Edits to a minibinder against GSK3-beta interaction protein

The target is GSK3-beta interaction protein from Diptera: MSSNLPHFDTASDSPEPLLEWQDEAAAIIKDVENHVKHIQISSKLQSSKTEIFLNLTTLEEATFCIRISTEGFQIVGQLYDTIGSNDNTAVTYETPYALLNSVSERYVQSFGNGLTAALEKLISNE

The starting design is a 66-residue minibinder: NKKERRRRIIFKAMKYVKEFYKEAIKKVDELIKNAKSEKEKREFKRARGMLVQKELIALLSLEKML

All structures and binding outcomes here are predictions drawn from modeled complexes of the two proteins, and none is measured.

When Q53L is introduced, the complex with the target is predicted to be weaker than that of the starting design, which remains the incumbent, the best design so far. The edit replaces a polar amide in the binder's second helix with a hydrophobic side chain. Neither design can be placed reliably on the target, so contacts cannot explain the loss.

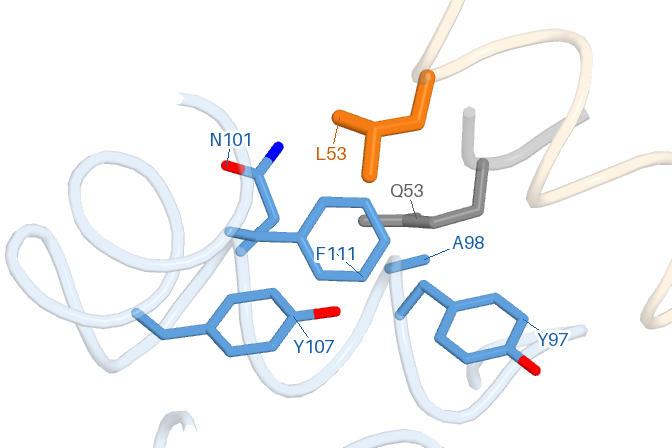
Q53L is shown with the old side chain in gray, the new one in orange and target residues, including Tyr97, Asn101 and Phe111, in blue. The close-ups each come from a single predicted structure, whose polar contacts are dashed; the text goes by what most predictions agree on, which may be fewer bonds.

The predicted interaction between the target and the I57V variant is essentially unaffected. Valine keeps the branched, hydrophobic character of Ile57 in the binder's second helix while dropping one carbon. The binding position stays uncertain with either residue, and the edit is not kept.

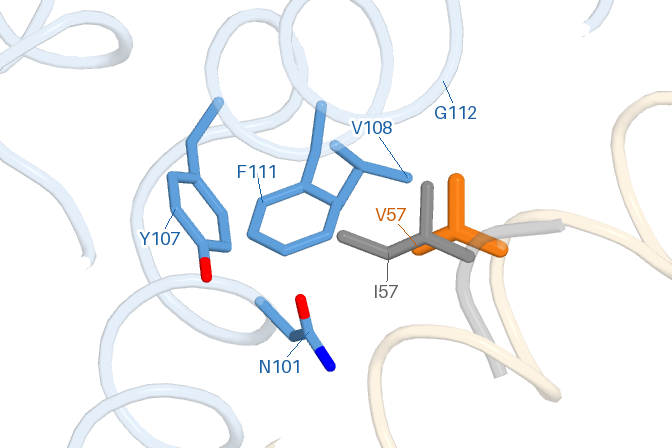
I57V is shown with target residues Val108, Phe111 and Gly112.

The set R6Q/I57P/L62I underperforms the incumbent in the prediction and is dropped. It removes a positive charge from the binder's first helix and puts a proline and an isoleucine in the second. Proline tends to break helices and is a plausible cause, but with three edits and no dependable complex, that is only an inference.

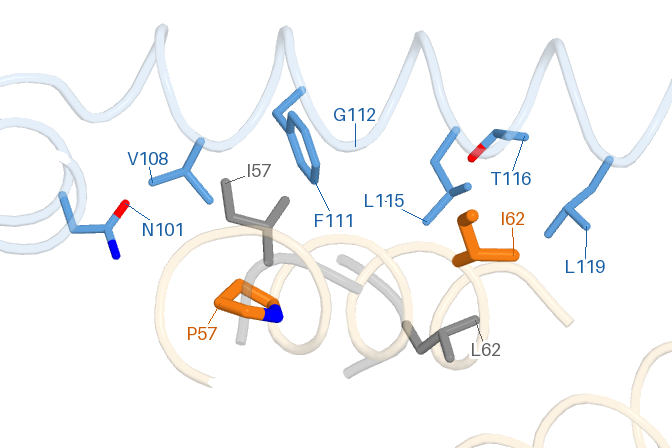
L62I and I57P are shown with target residues Phe111, Leu115, Thr116 and Leu119.

With R46Y, the complex is predicted to be weaker, so the binder keeps Arg46. A flexible, positively charged side chain in the second helix gives way to a neutral aromatic one. Since neither version settles into a clear position, no particular contact can be blamed.

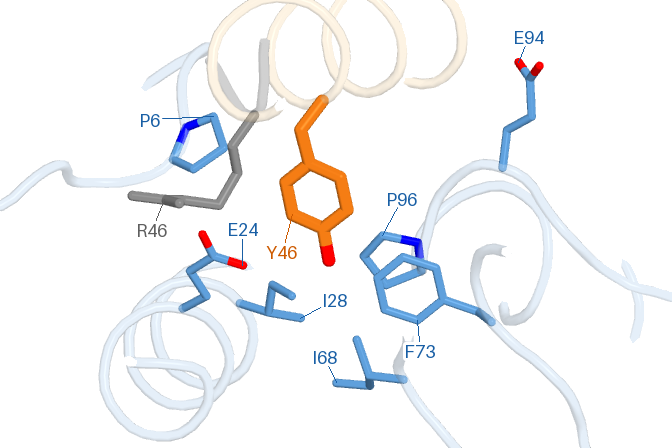
R46Y is shown with target residues Glu24, Ile28 and Phe73.

The modeled interaction with the R42H/E43L/L51W variant is about the same as the incumbent's. The binder's second helix loses two charged residues and gains a bulky tryptophan, yet its placement on the target remains unresolved. None of these edits is carried forward.

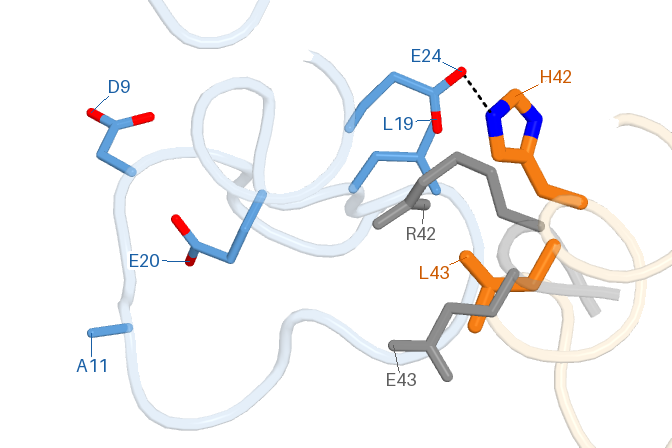
R42H and E43L are shown with target residues Leu19, Glu20 and Glu24.

The set R8K/K39R/S61A is predicted to outperform the starting design and becomes the incumbent. For the first time, the binder takes a well-defined position. Its Arg39, in the second helix, lies against target Glu20 and Asp23 and forms a salt bridge with Asp23. Farther along that helix, Ala61 just grazes target Thr116, while Lys8 in the first helix makes no lasting contact. Arginine's broad, charged head may suit this acidic patch better than lysine does, and alanine generally favors a helix more than serine, but the contributions of the three edits cannot be separated.

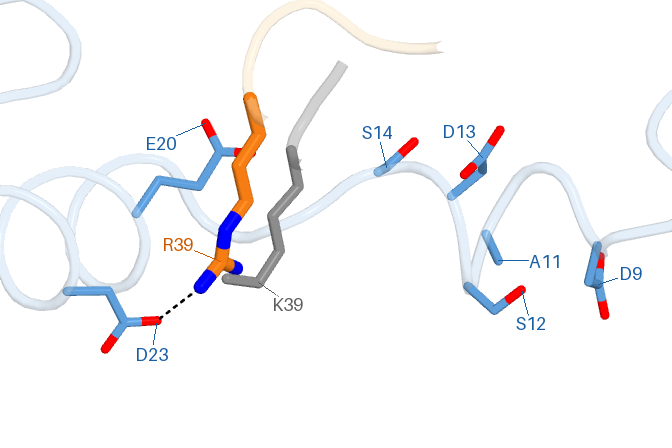
K39R is shown with target residues Asp13, Glu20 and Asp23.

When R46Y is introduced into this new incumbent, the predicted complex is far weaker, and the edit is rejected. This time the role of binder Arg46 is visible: it forms a salt bridge with target Glu24 and rests against target Tyr97. Tyrosine cannot supply that charge pairing, and with it the binder no longer has a reliable placement. A positive charge facing Glu24 appears to help hold the second helix in position.

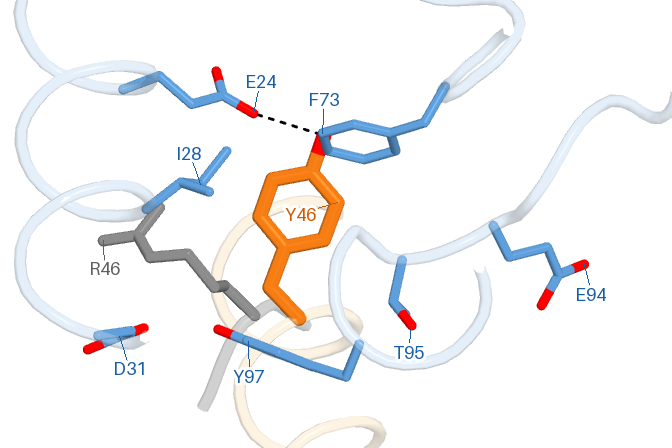
R46Y is shown with target residues Glu24, Ile28 and Tyr97.

The predicted interaction between the target and the A61I variant benefits, and the edit is carried forward. Where alanine only brushed target Thr116, binder Ile61 packs against Gly112, Leu115, Thr116 and Leu119 along a target helix. Glycine has no side chain and leaves room on a helix surface, so the larger hydrophobic residue probably fills space that alanine left empty. Nearby, target Ile123 trades its contact with binder Met65 for one with binder Ile9.

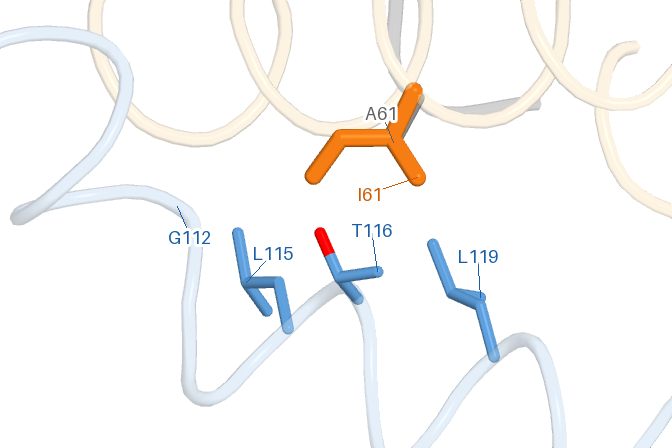
A61I is shown with target residues Gly112, Leu115, Thr116 and Leu119.

Q53L, tried on the current incumbent, falls far short of it in the prediction and is discarded. Binder Gln53 lies against the rings of target Tyr97 and Phe111 while hydrogen bonding to target Asn101 and Tyr107. Leucine is similar in size, but its side chain cannot make those bonds, and the variant loses its defined binding position. The site seems to need a polar tip despite its aromatic surroundings.

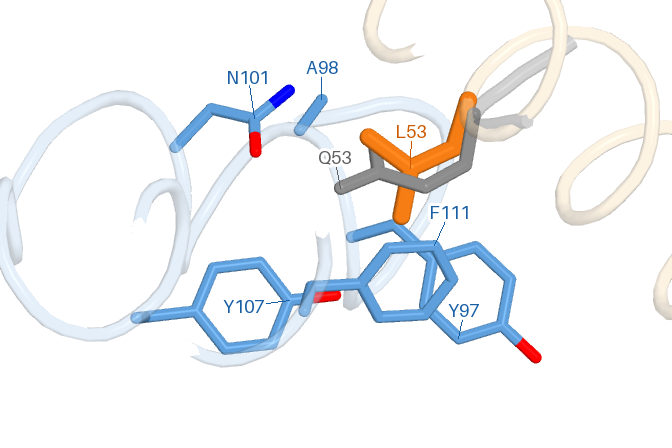
Q53L, with the variant laid onto the earlier design's pose, is shown with target residues Tyr97, Asn101, Tyr107 and Phe111.

When A13L is introduced, the complex is predicted to be tighter, and this variant becomes the incumbent. Ala13, in the binder's first helix, has no persistent contact with the target, whereas Leu13 reaches target Leu122 and Ile123. Binder Met65 also picks up a contact with target Thr116. The likely benefit is that the longer side chain lets the first helix cover more of the hydrophobic surface near the target's C-terminus.

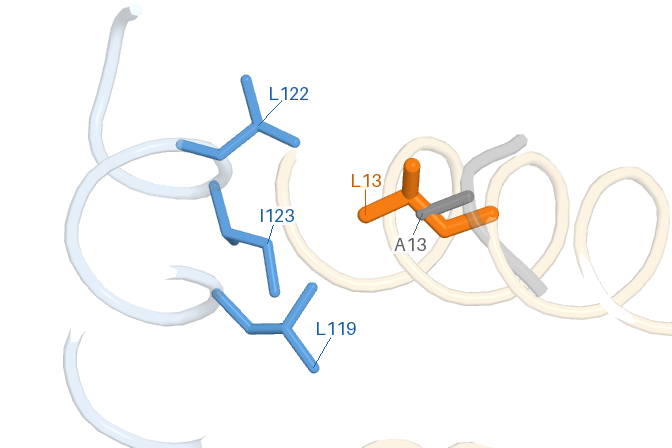
A13L is shown with target residues Leu119, Leu122 and Ile123.

The modeled interaction with the L13F/L56Q/L62N variant suffers heavily, and the incumbent stands. Binder Phe13 meets target Leu115 and Leu119 instead of Leu122 and Ile123. In the second helix, Gln56 skims target Asn101 much as leucine did, while Asn62 hardly reaches target Leu119, against which Leu62 was packed. Elsewhere, binder Gln53 loses its hydrogen bond to Asn101, and binder Ile61 and Met65 lose target Leu119 and Thr116, respectively, although Gln53 gains packing with target Tyr107 and Ile61 with target Gly112. A bulkier ring and two polar replacements may together disturb the hydrophobic fit, but no single edit can be held responsible.

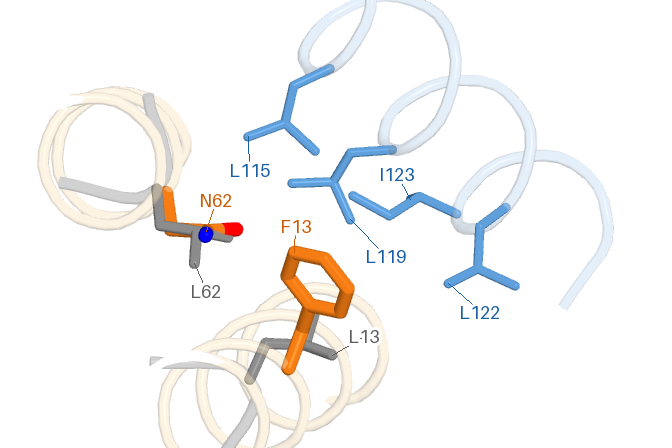
L13F and L62N are shown with target residues Leu115, Leu119, Leu122 and Ile123.

The set Q53L/L56M/M65L is predicted to underperform the incumbent by a wide margin and is not kept. In the incumbent's second helix, Gln53 hydrogen bonds to target Asn101 and Tyr107, Leu56 lightly touches Asn101, and Met65 lies across target Thr116, Leu119 and Glu120. The variant has no trustworthy placement. Q53L alone had the same effect earlier, so it could account for this result, leaving the effects of the other two edits unknown.

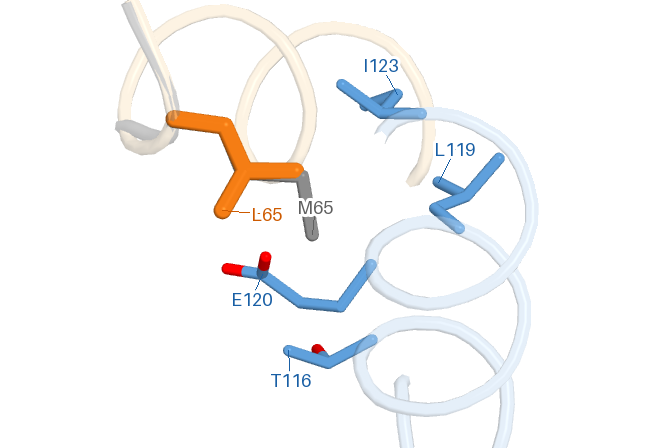
M65L, with the variant laid onto the earlier design's pose, is shown with target residues Thr116, Leu119 and Glu120.

With K45R, the complex is predicted to be tighter, and the edit joins the incumbent. Neither lysine nor arginine at this position in the binder's second helix keeps contact with the target, and the charge is unchanged. The only difference at the interface is that binder Ile61 regains its intermittent contact with target Gly112. The contacts do little to explain the gain.

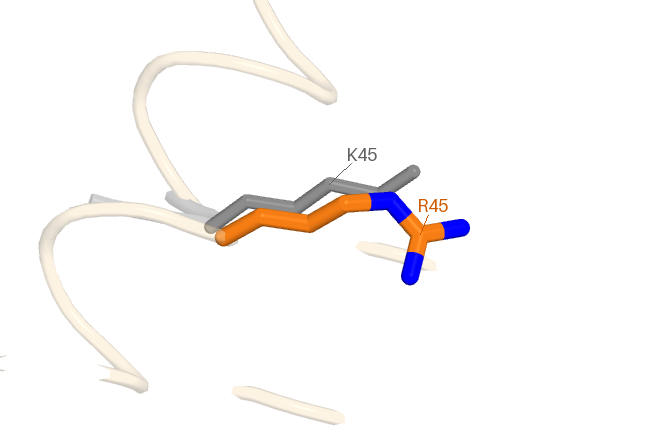
K45R is shown with no target residue close enough to be drawn.

The predicted interaction between the target and the I10M/K18I/E43K variant benefits, and all three edits are kept. In the binder's first helix, Ile10 touched only target Ile123, whereas the longer, more flexible Met10 also reaches Leu119 and Glu120. The surrounding packing shifts: binder Leu13, Met14 and Val17 all gain target Leu119, while binder Leu62 leaves it, Leu13 leaves target Ile123 and Ile61 leaves target Leu115. Binder positions 18, in the first helix, and 43, in the second, have no stable target contact before or after. Closer packing of the first helix around Leu119 is a plausible explanation, but E43K also makes the binder more positive near an acidic patch, so Met10 cannot take the credit alone.

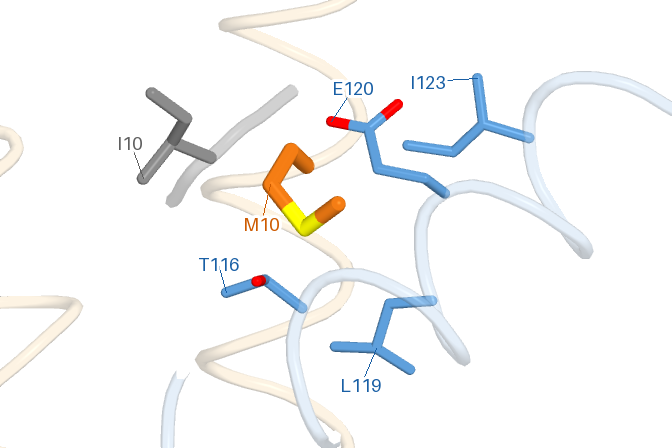
I10M, with the old binder laid onto the new pose, is shown with target residues Leu119, Glu120 and Ile123.

R46Y, made on this incumbent, trails it in the prediction and is dropped. Binder Arg46 pairs with target Glu24 and rests on Ala27, whereas Tyr46 contacts target Phe73 instead. Binder Arg42 takes up a salt bridge with Glu24, which may be why the loss is smaller than on the previous attempt. In the first helix, Leu13 shifts from target Leu122 to Ile123, and Met14 gains target Leu115. The new aromatic contact apparently does not make up for the missing arginine.

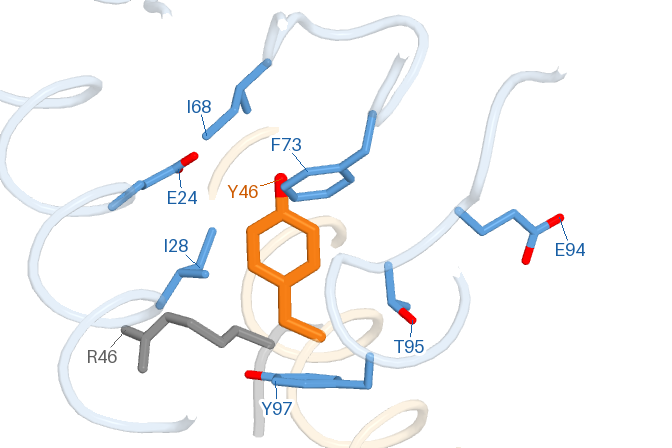
R46Y is shown with target residues Glu24, Phe73 and Tyr97.

When Q53F is introduced, the complex is predicted to be weaker, and the binder retains Gln53. Phenylalanine keeps the packing with target Tyr97 and Phe111 and extends it to Asn101, Tyr107 and Val108, but gives up the hydrogen bond to Asn101. Binder Arg39 also loses its salt bridge with target Asp23, and binder Lys54 loses Phe111. Binder Arg46 moves from target Ala27 to Ile28, while Leu13 and Met14 gain target Ile123 and Leu115, respectively. Taken with the leucine results, this suggests that hydrogen bonding at position 53 is worth more than added hydrophobic contact.

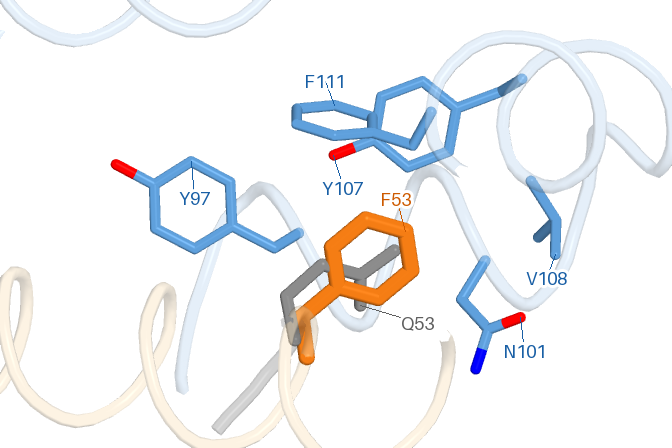
Q53F is shown with target residues Tyr97, Asn101, Tyr107, Val108 and Phe111.

The best design overall carries R8K/I10M/A13L/K18I/K39R/E43K/K45R/S61I, has a confidently modeled interface and is predicted to bind far better than the starting design. Its sequence is: NKKERRRKIMFKLMKYVIEFYKEAIKKVDELIKNAKSEREKRKFRRARGMLVQKELIALLILEKML

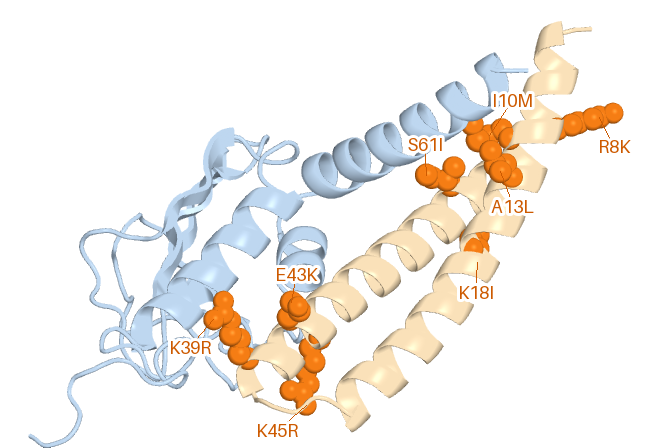
The final complex is shown with the target in pale blue, the binder in pale orange and the side chains that differ from the start as orange spheres.

The predictions favor a binder that matches three regions of this target. The acidic patch of target Glu20, Asp23 and Glu24 calls for long, positive side chains, supplied by binder Arg42, Arg39 and Arg46, respectively. The aromatic middle, around target Tyr97 and Phe111, takes packing from binder Met50, Lys54 and Ile57, together with a glutamine at 53 that can hydrogen bond to target Asn101. The target helix from Gly112 to Ile123 favors sizable aliphatic residues. Binder Ile61 and Leu13 each help there as single edits, Ile9, Met10, Met14 and Val17 complete the hydrophobic face, and Arg6 pairs with target Glu120.

The predictions disfavor trading the charge at binder position 46 for tyrosine, or the amide at 53 for leucine or phenylalanine, even when new packing appears. With less certainty, because these edits come only in combinations, they also argue against proline at 57, an aromatic ring at 13 and polar replacements for the leucines at 56 and 62.